Researcher: The target is an OsmC family peroxiredoxin from an Armatimonadota bacterium: MEGEFMSSNTVLQVCHEKDFCFRLKCRDHEMTVDLPPASGGSDSGPTPPELLAAALGSCVGVYVVEYCRRHGIPHEGLKIDVSWEDGKAPSRVKSFAVRVSLPDGVPAEHADRLKKYAEQCKVHNTLLHKPEVELSIS

The starting binder is a nanobody: EVKLVESGGGLVQPGGSLRLSCAASGSSIRKFLLGWYRQTPGKQRDLVADIDPDGSTYYGDSVKGRFTISRDNTKNTVYLQMNSLKPEDTAVYYCYGFLDIENQYWGQGTQVTVSS

Structure prediction before any mutation:
Amino acid sequence: MEGEFMSSNTVLQVCHEKDFCFRLKCRDHEMTVDLPPASGGSDSGPTPPELLAAALGSCVGVYVVEYCRRHGIPHEGLKIDVSWEDGKAPSRVKSFAVRVSLPDGVPAEHADRLKKYAEQCKVHNTLLHKPEVELSIS
Amino acid sequence: EVKLVESGGGLVQPGGSLRLSCAASGSSIRKFLLGWYRQTPGKQRDLVADIDPDGSTYYGDSVKGRFTISRDNTKNTVYLQMNSLKPEDTAVYYCYGFLDIENQYWGQGTQVTVSS
Repeated sequence: MEGEFMSSNTVLQVCHEKDFCFRLKCRDHEMTVDLPPASGGSDSGPTPPELLAAALGSCVGVYVVEYCRRHGIPHEGLKIDVSWEDGKAPSRVKSFAVRVSLPDGVPAEHADRLKKYAEQCKVHNTLLHKPEVELSIS
Repeated sequence: EVKLVESGGGLVQPGGSLRLSCAASGSSIRKFLLGWYRQTPGKQRDLVADIDPDGSTYYGDSVKGRFTISRDNTKNTVYLQMNSLKPEDTAVYYCYGFLDIENQYWGQGTQVTVSS
């Protein structure tokens, strides 16, 4: 049933420009995706796996900021580093590591709660609860 | 539809106690972070206390040691026990529920007045 039910949500458009460069449009926002020269691209934007990492990092970041606001925790200068390992058979991102840093640190009374809170973000949950993917070519 | 309804507010003398209740309907609160905020006229809502699904609690500095938040998942209710009340505690108290960024809920509020 889920494969047949289409949400009336926003559609993200991915339009080819040249070679391996794509222009992405979602609502009134645009982005560029490309490949590095070693893969035949022009390096005019991040790669598709890099966008996946960015989605994870920024989603965690939204939850961290929300928690900090609620609890009066200074969060100016928040940084989130996302690294990953590739896997084979099939080619994929095998694992992500997300490191959240606050310049003034996280008060000890909040450390465990903040981590649990951030792990509830939608992108994190989507990766852990494998979505259905349907591909159609016309 | 999730709804949160507060009760237990009222007029109390300094040094007195009140217990606020927030009954939820439309969903189990088991997975919610639940909390109490308060607001005086012309000011932003301030976090008073919250409690996560594991029972871990947080209290604002001005209420530590005087207020206790608790939850009863079987009654779908969160409580705020307020002791040693001060005039500064006078505010509208709002129940708040958080499941995720897209599913956040507020009650309509209950007035607490501590006579000066």

How does it sit?

Modeller: None of these binders has been made or assayed, so structures and outcomes alike are predictions. Numbering is sequential along each chain, with no antibody scheme.

In the binder's CDR2, Asp50 and Asp52 form salt bridges with target Arg113, Asp54 pairs with target Lys116, and Tyr58 lies against target His71 and His110. Leu33 in CDR1 meets target Tyr117. Framework Tyr37 and CDR3 Tyr96 hydrogen-bond to target Arg70. Further along CDR3, Phe98 and Ile101 gather around target Tyr63, and Glu102 pairs with target Lys122.

Researcher: What does the binder replacement p.Phe98Met do?

Modeller: It is predicted to be neutral, so the starting design stays. Phenylalanine rests against target Tyr63 and Tyr117, while methionine contacts target Glu66 and Tyr117. Binder Tyr96 also loses its packing against target Arg70. A flexible hydrophobic chain seems an adequate substitute for the ring.

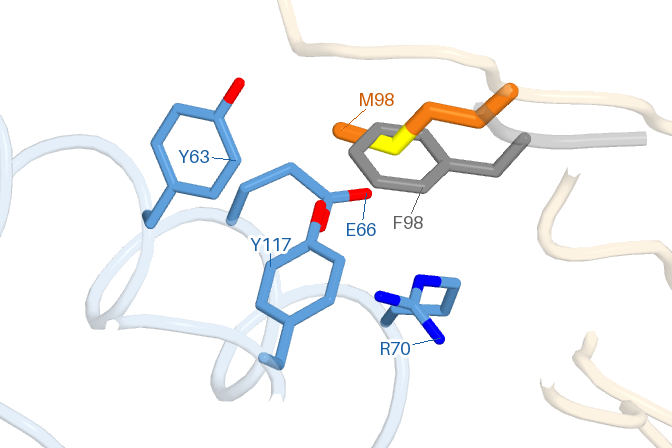
Replacement p.Phe98Met, with the old side chain gray, the new one orange, and target Tyr63, Glu66, Arg70 and Tyr117 blue. In every panel, a dashed line is a polar contact in that particular model; the discussion ignores those that don't recur across predictions.

Researcher: And p.Ser56Glu, p.Thr57Tyr and p.Tyr58Ser in CDR2?

Modeller: That design scores below the start. Binder position 58 trades its ring's contacts with target His71 and His110 for a hydrogen bond to target Arg113. Glu56 only grazes that arginine, where serine sits snugly, and position 57 stays peripheral. Lost packing is a plausible cost, though the three effects cannot be separated.

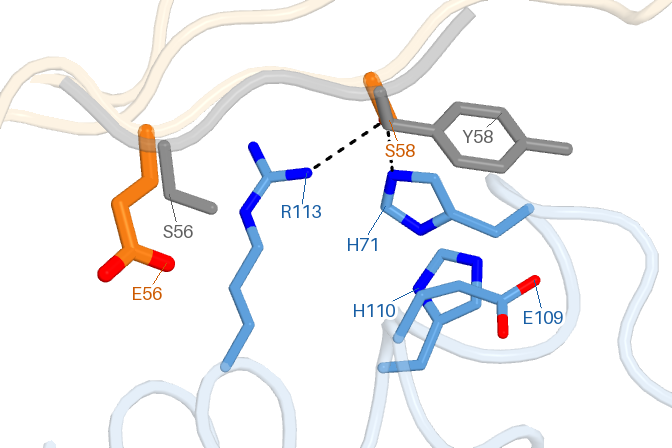
Replacements p.Tyr58Ser and p.Ser56Glu beside target His71, His110 and Arg113.

Researcher: What about p.Asp100Ser with p.Ile101Met in CDR3?

Modeller: The pair is predicted to be beneficial and gives the best design so far. Methionine covers target Val62, Tyr63 and Glu66, as isoleucine does, and binder position 100 remains marginal. This model lacks both the backbone hydrogen bond to target Tyr63 and binder Glu102's salt bridge, so the contacts do not explain the gain.

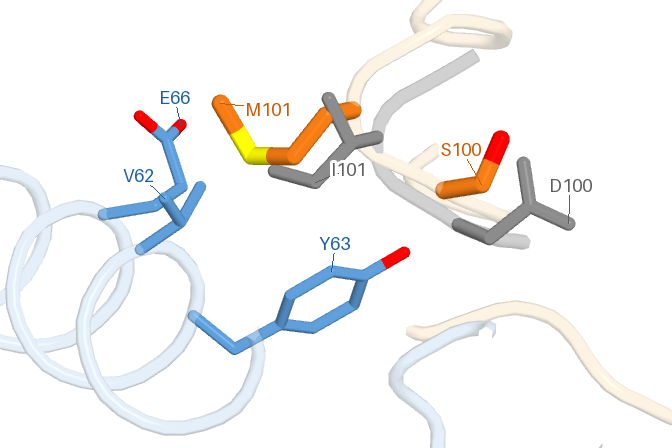
Replacements p.Ile101Met and p.Asp100Ser with target Val62, Tyr63 and Glu66.

Researcher: With those carried forward, how does p.Leu33Phe fare?

Modeller: It scores above the best design so far and is kept. Leucine reaches only target Tyr117, whereas the larger ring also meets target Lys116 and Gln120, probably covering that helix more fully. Binder Tyr37's hydrogen bond to target Arg70, seen at the start, also reappears.

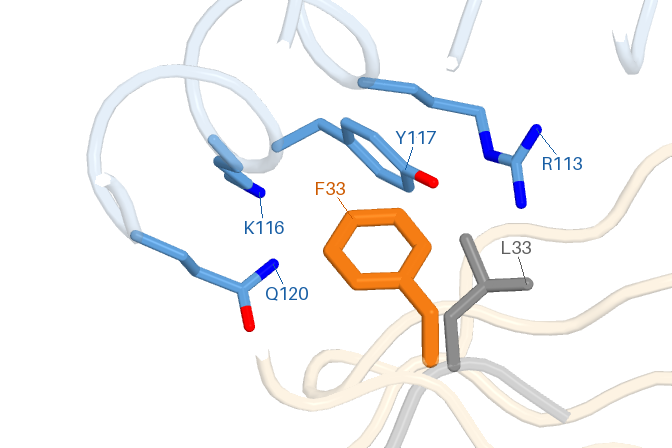
Replacement p.Leu33Phe beside target Lys116, Tyr117 and Gln120.

Researcher: What comes of p.Ser56Glu with p.Met101Val?

Modeller: Together they are predicted to be deleterious and are dropped. Binder Glu56 keeps serine's contact with target Arg113 and gains a salt bridge to target Lys116, but approaches the like charge of target Asp112. The shorter Val101 holds target Tyr63 while losing target Val62 and Glu66. Repulsion, reduced packing or both could be responsible.

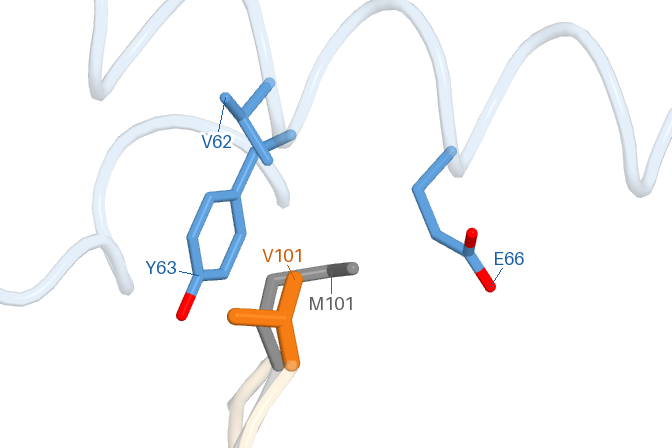
Replacement p.Met101Val with target Val62, Tyr63 and Glu66.

Researcher: How about p.Asp50Pro, p.Asp52Phe and p.Ser56Tyr?

Modeller: This design scores far below the best design so far. It cannot be placed reliably, so its contacts are unknown. It removes binder Asp50, which bonds to target His71 and Arg113, and puts two bulky rings near that arginine. Losing two negative charges beside a basic patch may hurt, and proline could distort the strand.

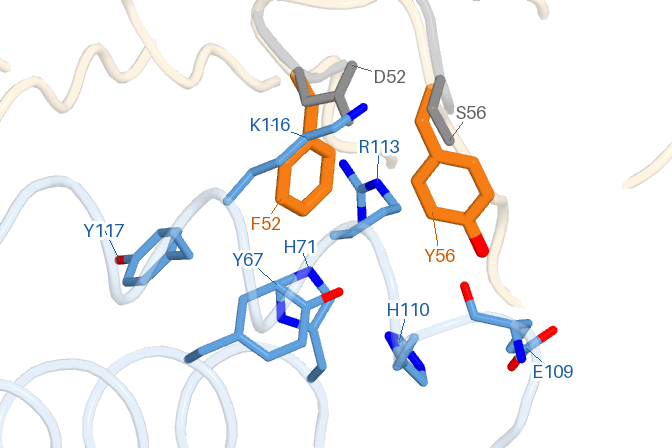
Replacements p.Asp52Phe and p.Ser56Tyr, laid onto the earlier design's pose, near target Arg113 and Lys116.

Researcher: And p.Thr57Tyr, p.Tyr58Gln and p.Ser100Tyr?

Modeller: They are predicted to be strongly deleterious, with no dependable binding arrangement. Binder Thr57 and Ser100 hardly reach the target, while Tyr58 leans on target His71 and His110. Removing that ring is one suspect, but the two new tyrosines might also crowd the interface.

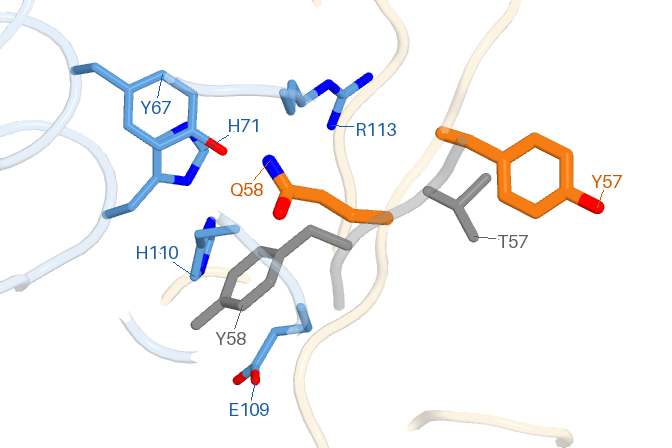
Replacements p.Tyr58Gln and p.Thr57Tyr near target His71, His110 and Arg113.

Researcher: What does p.Tyr58Phe do alone?

Modeller: It is predicted to be neutral, and tyrosine stays. Both rings lie against target His71 and His110, which suggests that the aromatic surface matters and the hydroxyl adds little.

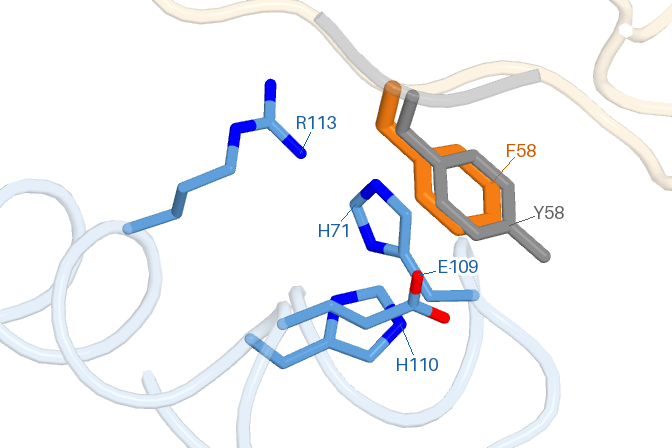
Replacement p.Tyr58Phe beside target His71 and His110.

Researcher: What happens with p.Ile51Gln, p.Ser100Val and p.Met101Trp?

Modeller: The result scores far below the best design so far, and its placement is uncertain. Of the original binder residues, only Met101 makes substantial contact, with target Val62, Tyr63 and Glu66. Tryptophan may be too bulky there, or a polar residue at binder position 51 may unsettle the nanobody's fold.

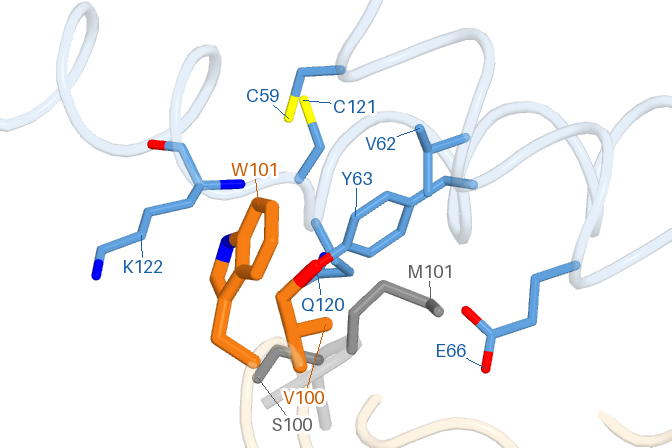
Replacements p.Met101Trp and p.Ser100Val near target Val62, Tyr63 and Glu66.

Researcher: And p.Phe33Met, p.Asp50Gly and p.Leu99His?

Modeller: That combination is predicted to be strongly deleterious and yields no trustworthy pose. It removes the ring against target Lys116, Tyr117 and Gln120, along with the carboxylate linking target His71 and Arg113. Binder Leu99 only brushes target Gln120. Losing the carboxylate may matter, but its effect is not isolated.

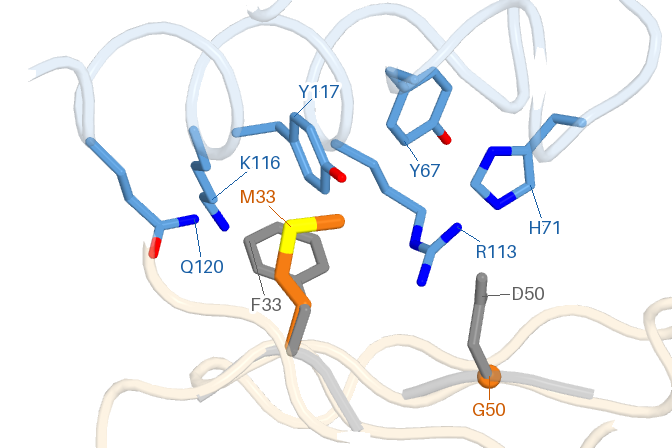
Replacements p.Phe33Met and p.Asp50Gly, laid onto the earlier design's pose, near target His71, Arg113 and Tyr117.

Researcher: How do p.Phe33Asn, p.Tyr96Asp and p.Gln104Asn fare?

Modeller: This design scores above the best design so far, and all three carry forward. Binder Asn33 gives up the ring's contact with target Lys116, keeps target Tyr117 and hydrogen-bonds to target Gln120. Asp96 forms a salt bridge with target Arg70 in place of tyrosine's hydrogen bond and packing, while the shorter Asn104 loses glutamine's bond to that arginine.

Elsewhere, binder Phe98 gains contact with target Glu66 and Arg70, and binder Ser56 adds a backbone hydrogen bond to target Arg113. The new charge pair is a plausible contributor, though the credit belongs to the whole set.

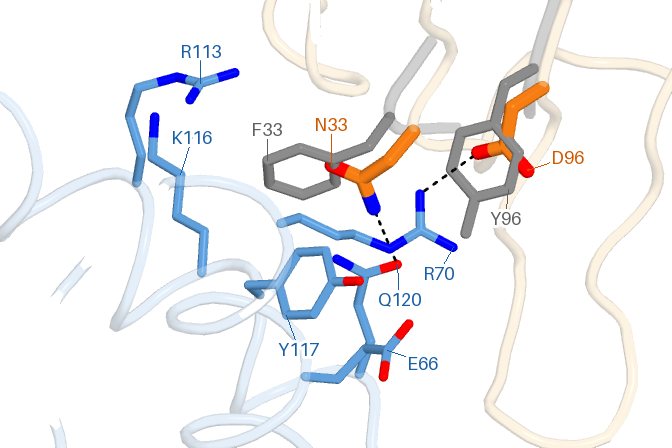
Replacements p.Phe33Asn and p.Tyr96Asp with target Arg70, Tyr117 and Gln120.

Researcher: From there, what about p.Ile51Gly with p.Phe98Ile?

Modeller: The pair is predicted to be strongly deleterious, leaving the binding geometry unresolved. Binder Phe98 spans target Tyr63, Glu66, Arg70 and Tyr117, which a shorter, branched isoleucine may not manage. Binder Ile51 scarcely meets the target, but glycine there could loosen the base of CDR2.

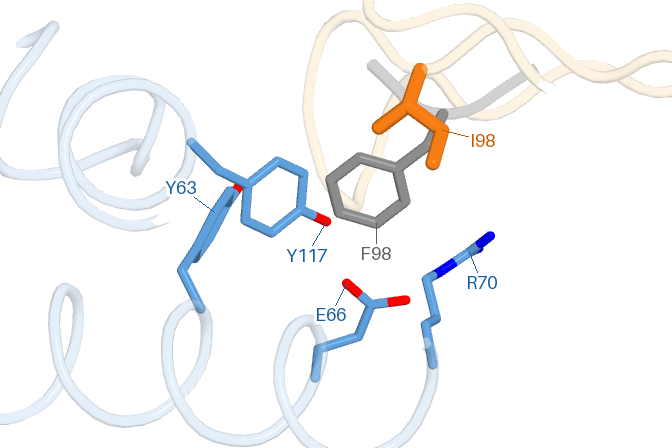
Replacement p.Phe98Ile among target Tyr63, Glu66, Arg70 and Tyr117.

Researcher: And p.Tyr58Arg?

Modeller: On its own it scores far below the best design so far, with no reliable pose. The ring against target His71 and His110 gives way to a flexible, positive side chain near target Arg113. Since phenylalanine is tolerated, lost aromatic packing or charge repulsion is a reasonable inference.

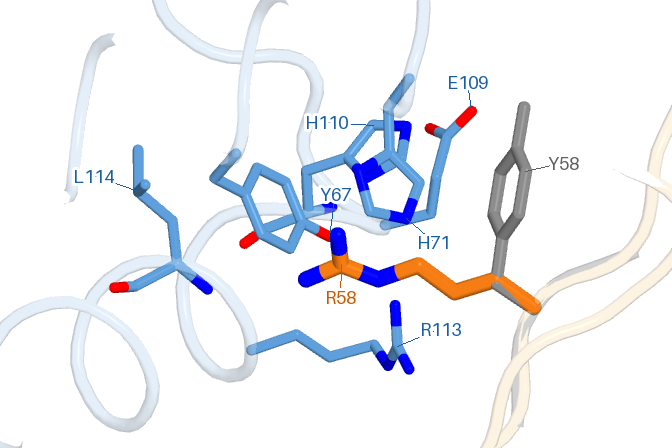
Replacement p.Tyr58Arg, laid onto the earlier design's pose, near target His71, His110 and Arg113.

Researcher: What do p.Asn33Leu, p.Ser100Asp and p.Met101Ile do?

Modeller: Restoring these starting residues is predicted to be strongly deleterious. Binder Leu33 keeps target Tyr117 but loses the hydrogen bond to target Gln120, and binder Ser56 loses its backbone bond to target Arg113. Ile101 matches methionine's contacts, Asp100 settles against target Tyr63, and binder Glu102 regains its salt bridge. The lost hydrogen bonds may contribute, but the contacts hardly account for so large a drop.

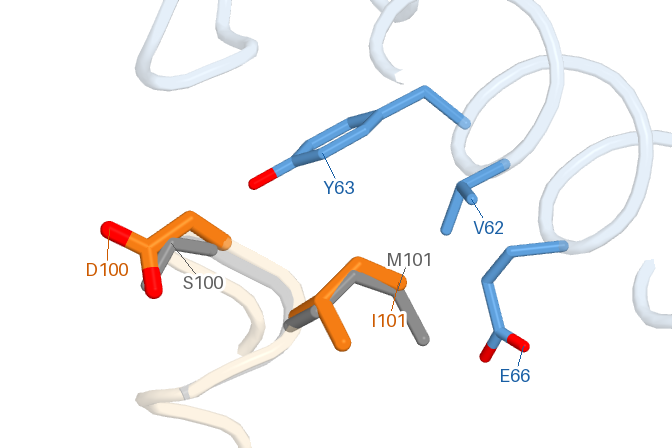
Replacements p.Met101Ile and p.Ser100Asp beside target Val62, Tyr63 and Glu66.

Researcher: How does p.Asp50Glu fare?

Modeller: It scores below the best design so far. Glutamate retains the hydrogen bond to target His71 and the salt bridge to target Arg113, but its neighbours shift. Binder Asp52 pairs with target Lys116, and binder Tyr58 takes over from Ser56 in packing against target Arg113. The extra length may strain the fit, although the contacts show no clear cause.

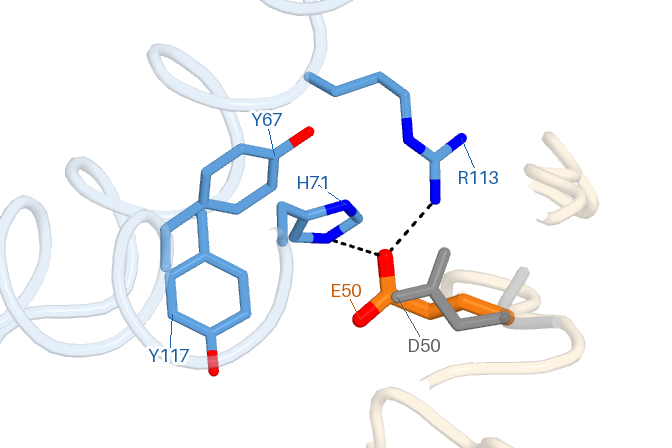
Replacement p.Asp50Glu with target His71 and Arg113.

Researcher: Which design comes out best overall?

Modeller: The one carrying p.Leu33Asn, p.Tyr96Asp, p.Asp100Ser, p.Ile101Met and p.Gln104Asn relative to the start. It scores far above the starting design, and its interface is predicted with moderate confidence.

Its sequence is: EVKLVESGGGLVQPGGSLRLSCAASGSSIRKFNLGWYRQTPGKQRDLVADIDPDGSTYYGDSVKGRFTISRDNTKNTVYLQMNSLKPEDTAVYYCDGFLSMENNYWGQGTQVTVSS

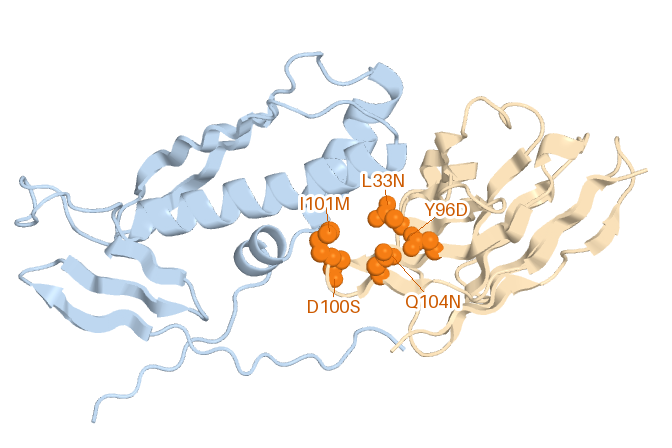
The whole final complex, with the target pale blue, the binder pale orange, and side chains that differ from the start as orange spheres.

Researcher: What does this target want from a binder?

Modeller: The predictions favor acidic side chains facing its basic ones: binder Asp50 at target Arg113, Asp54 at target Lys116, and Asp96 at target Arg70. At binder position 50, aspartate is preferred to glutamate.

They also favor an aromatic ring at binder position 58 against target His71 and His110, phenylalanine at 98 by target Tyr63 and Tyr117, and methionine at 101 across target Val62, Tyr63 and Glu66. Methionine serves at 98 too, at least in the starting design. At binder position 33, the favored residues reach target Gln120 as well as Tyr117, through either phenylalanine's bulk or asparagine's hydrogen bond. Support for Asn33, Asp96 and Met101 comes only from combined replacements.

The clearest thing to avoid is arginine at binder position 58. Designs that otherwise remove that ring, replace binder Asp50 or Ile51, enlarge Ser56, or put isoleucine at 98 or valine or tryptophan at 101 also score lower, though most carry several replacements that may share the blame.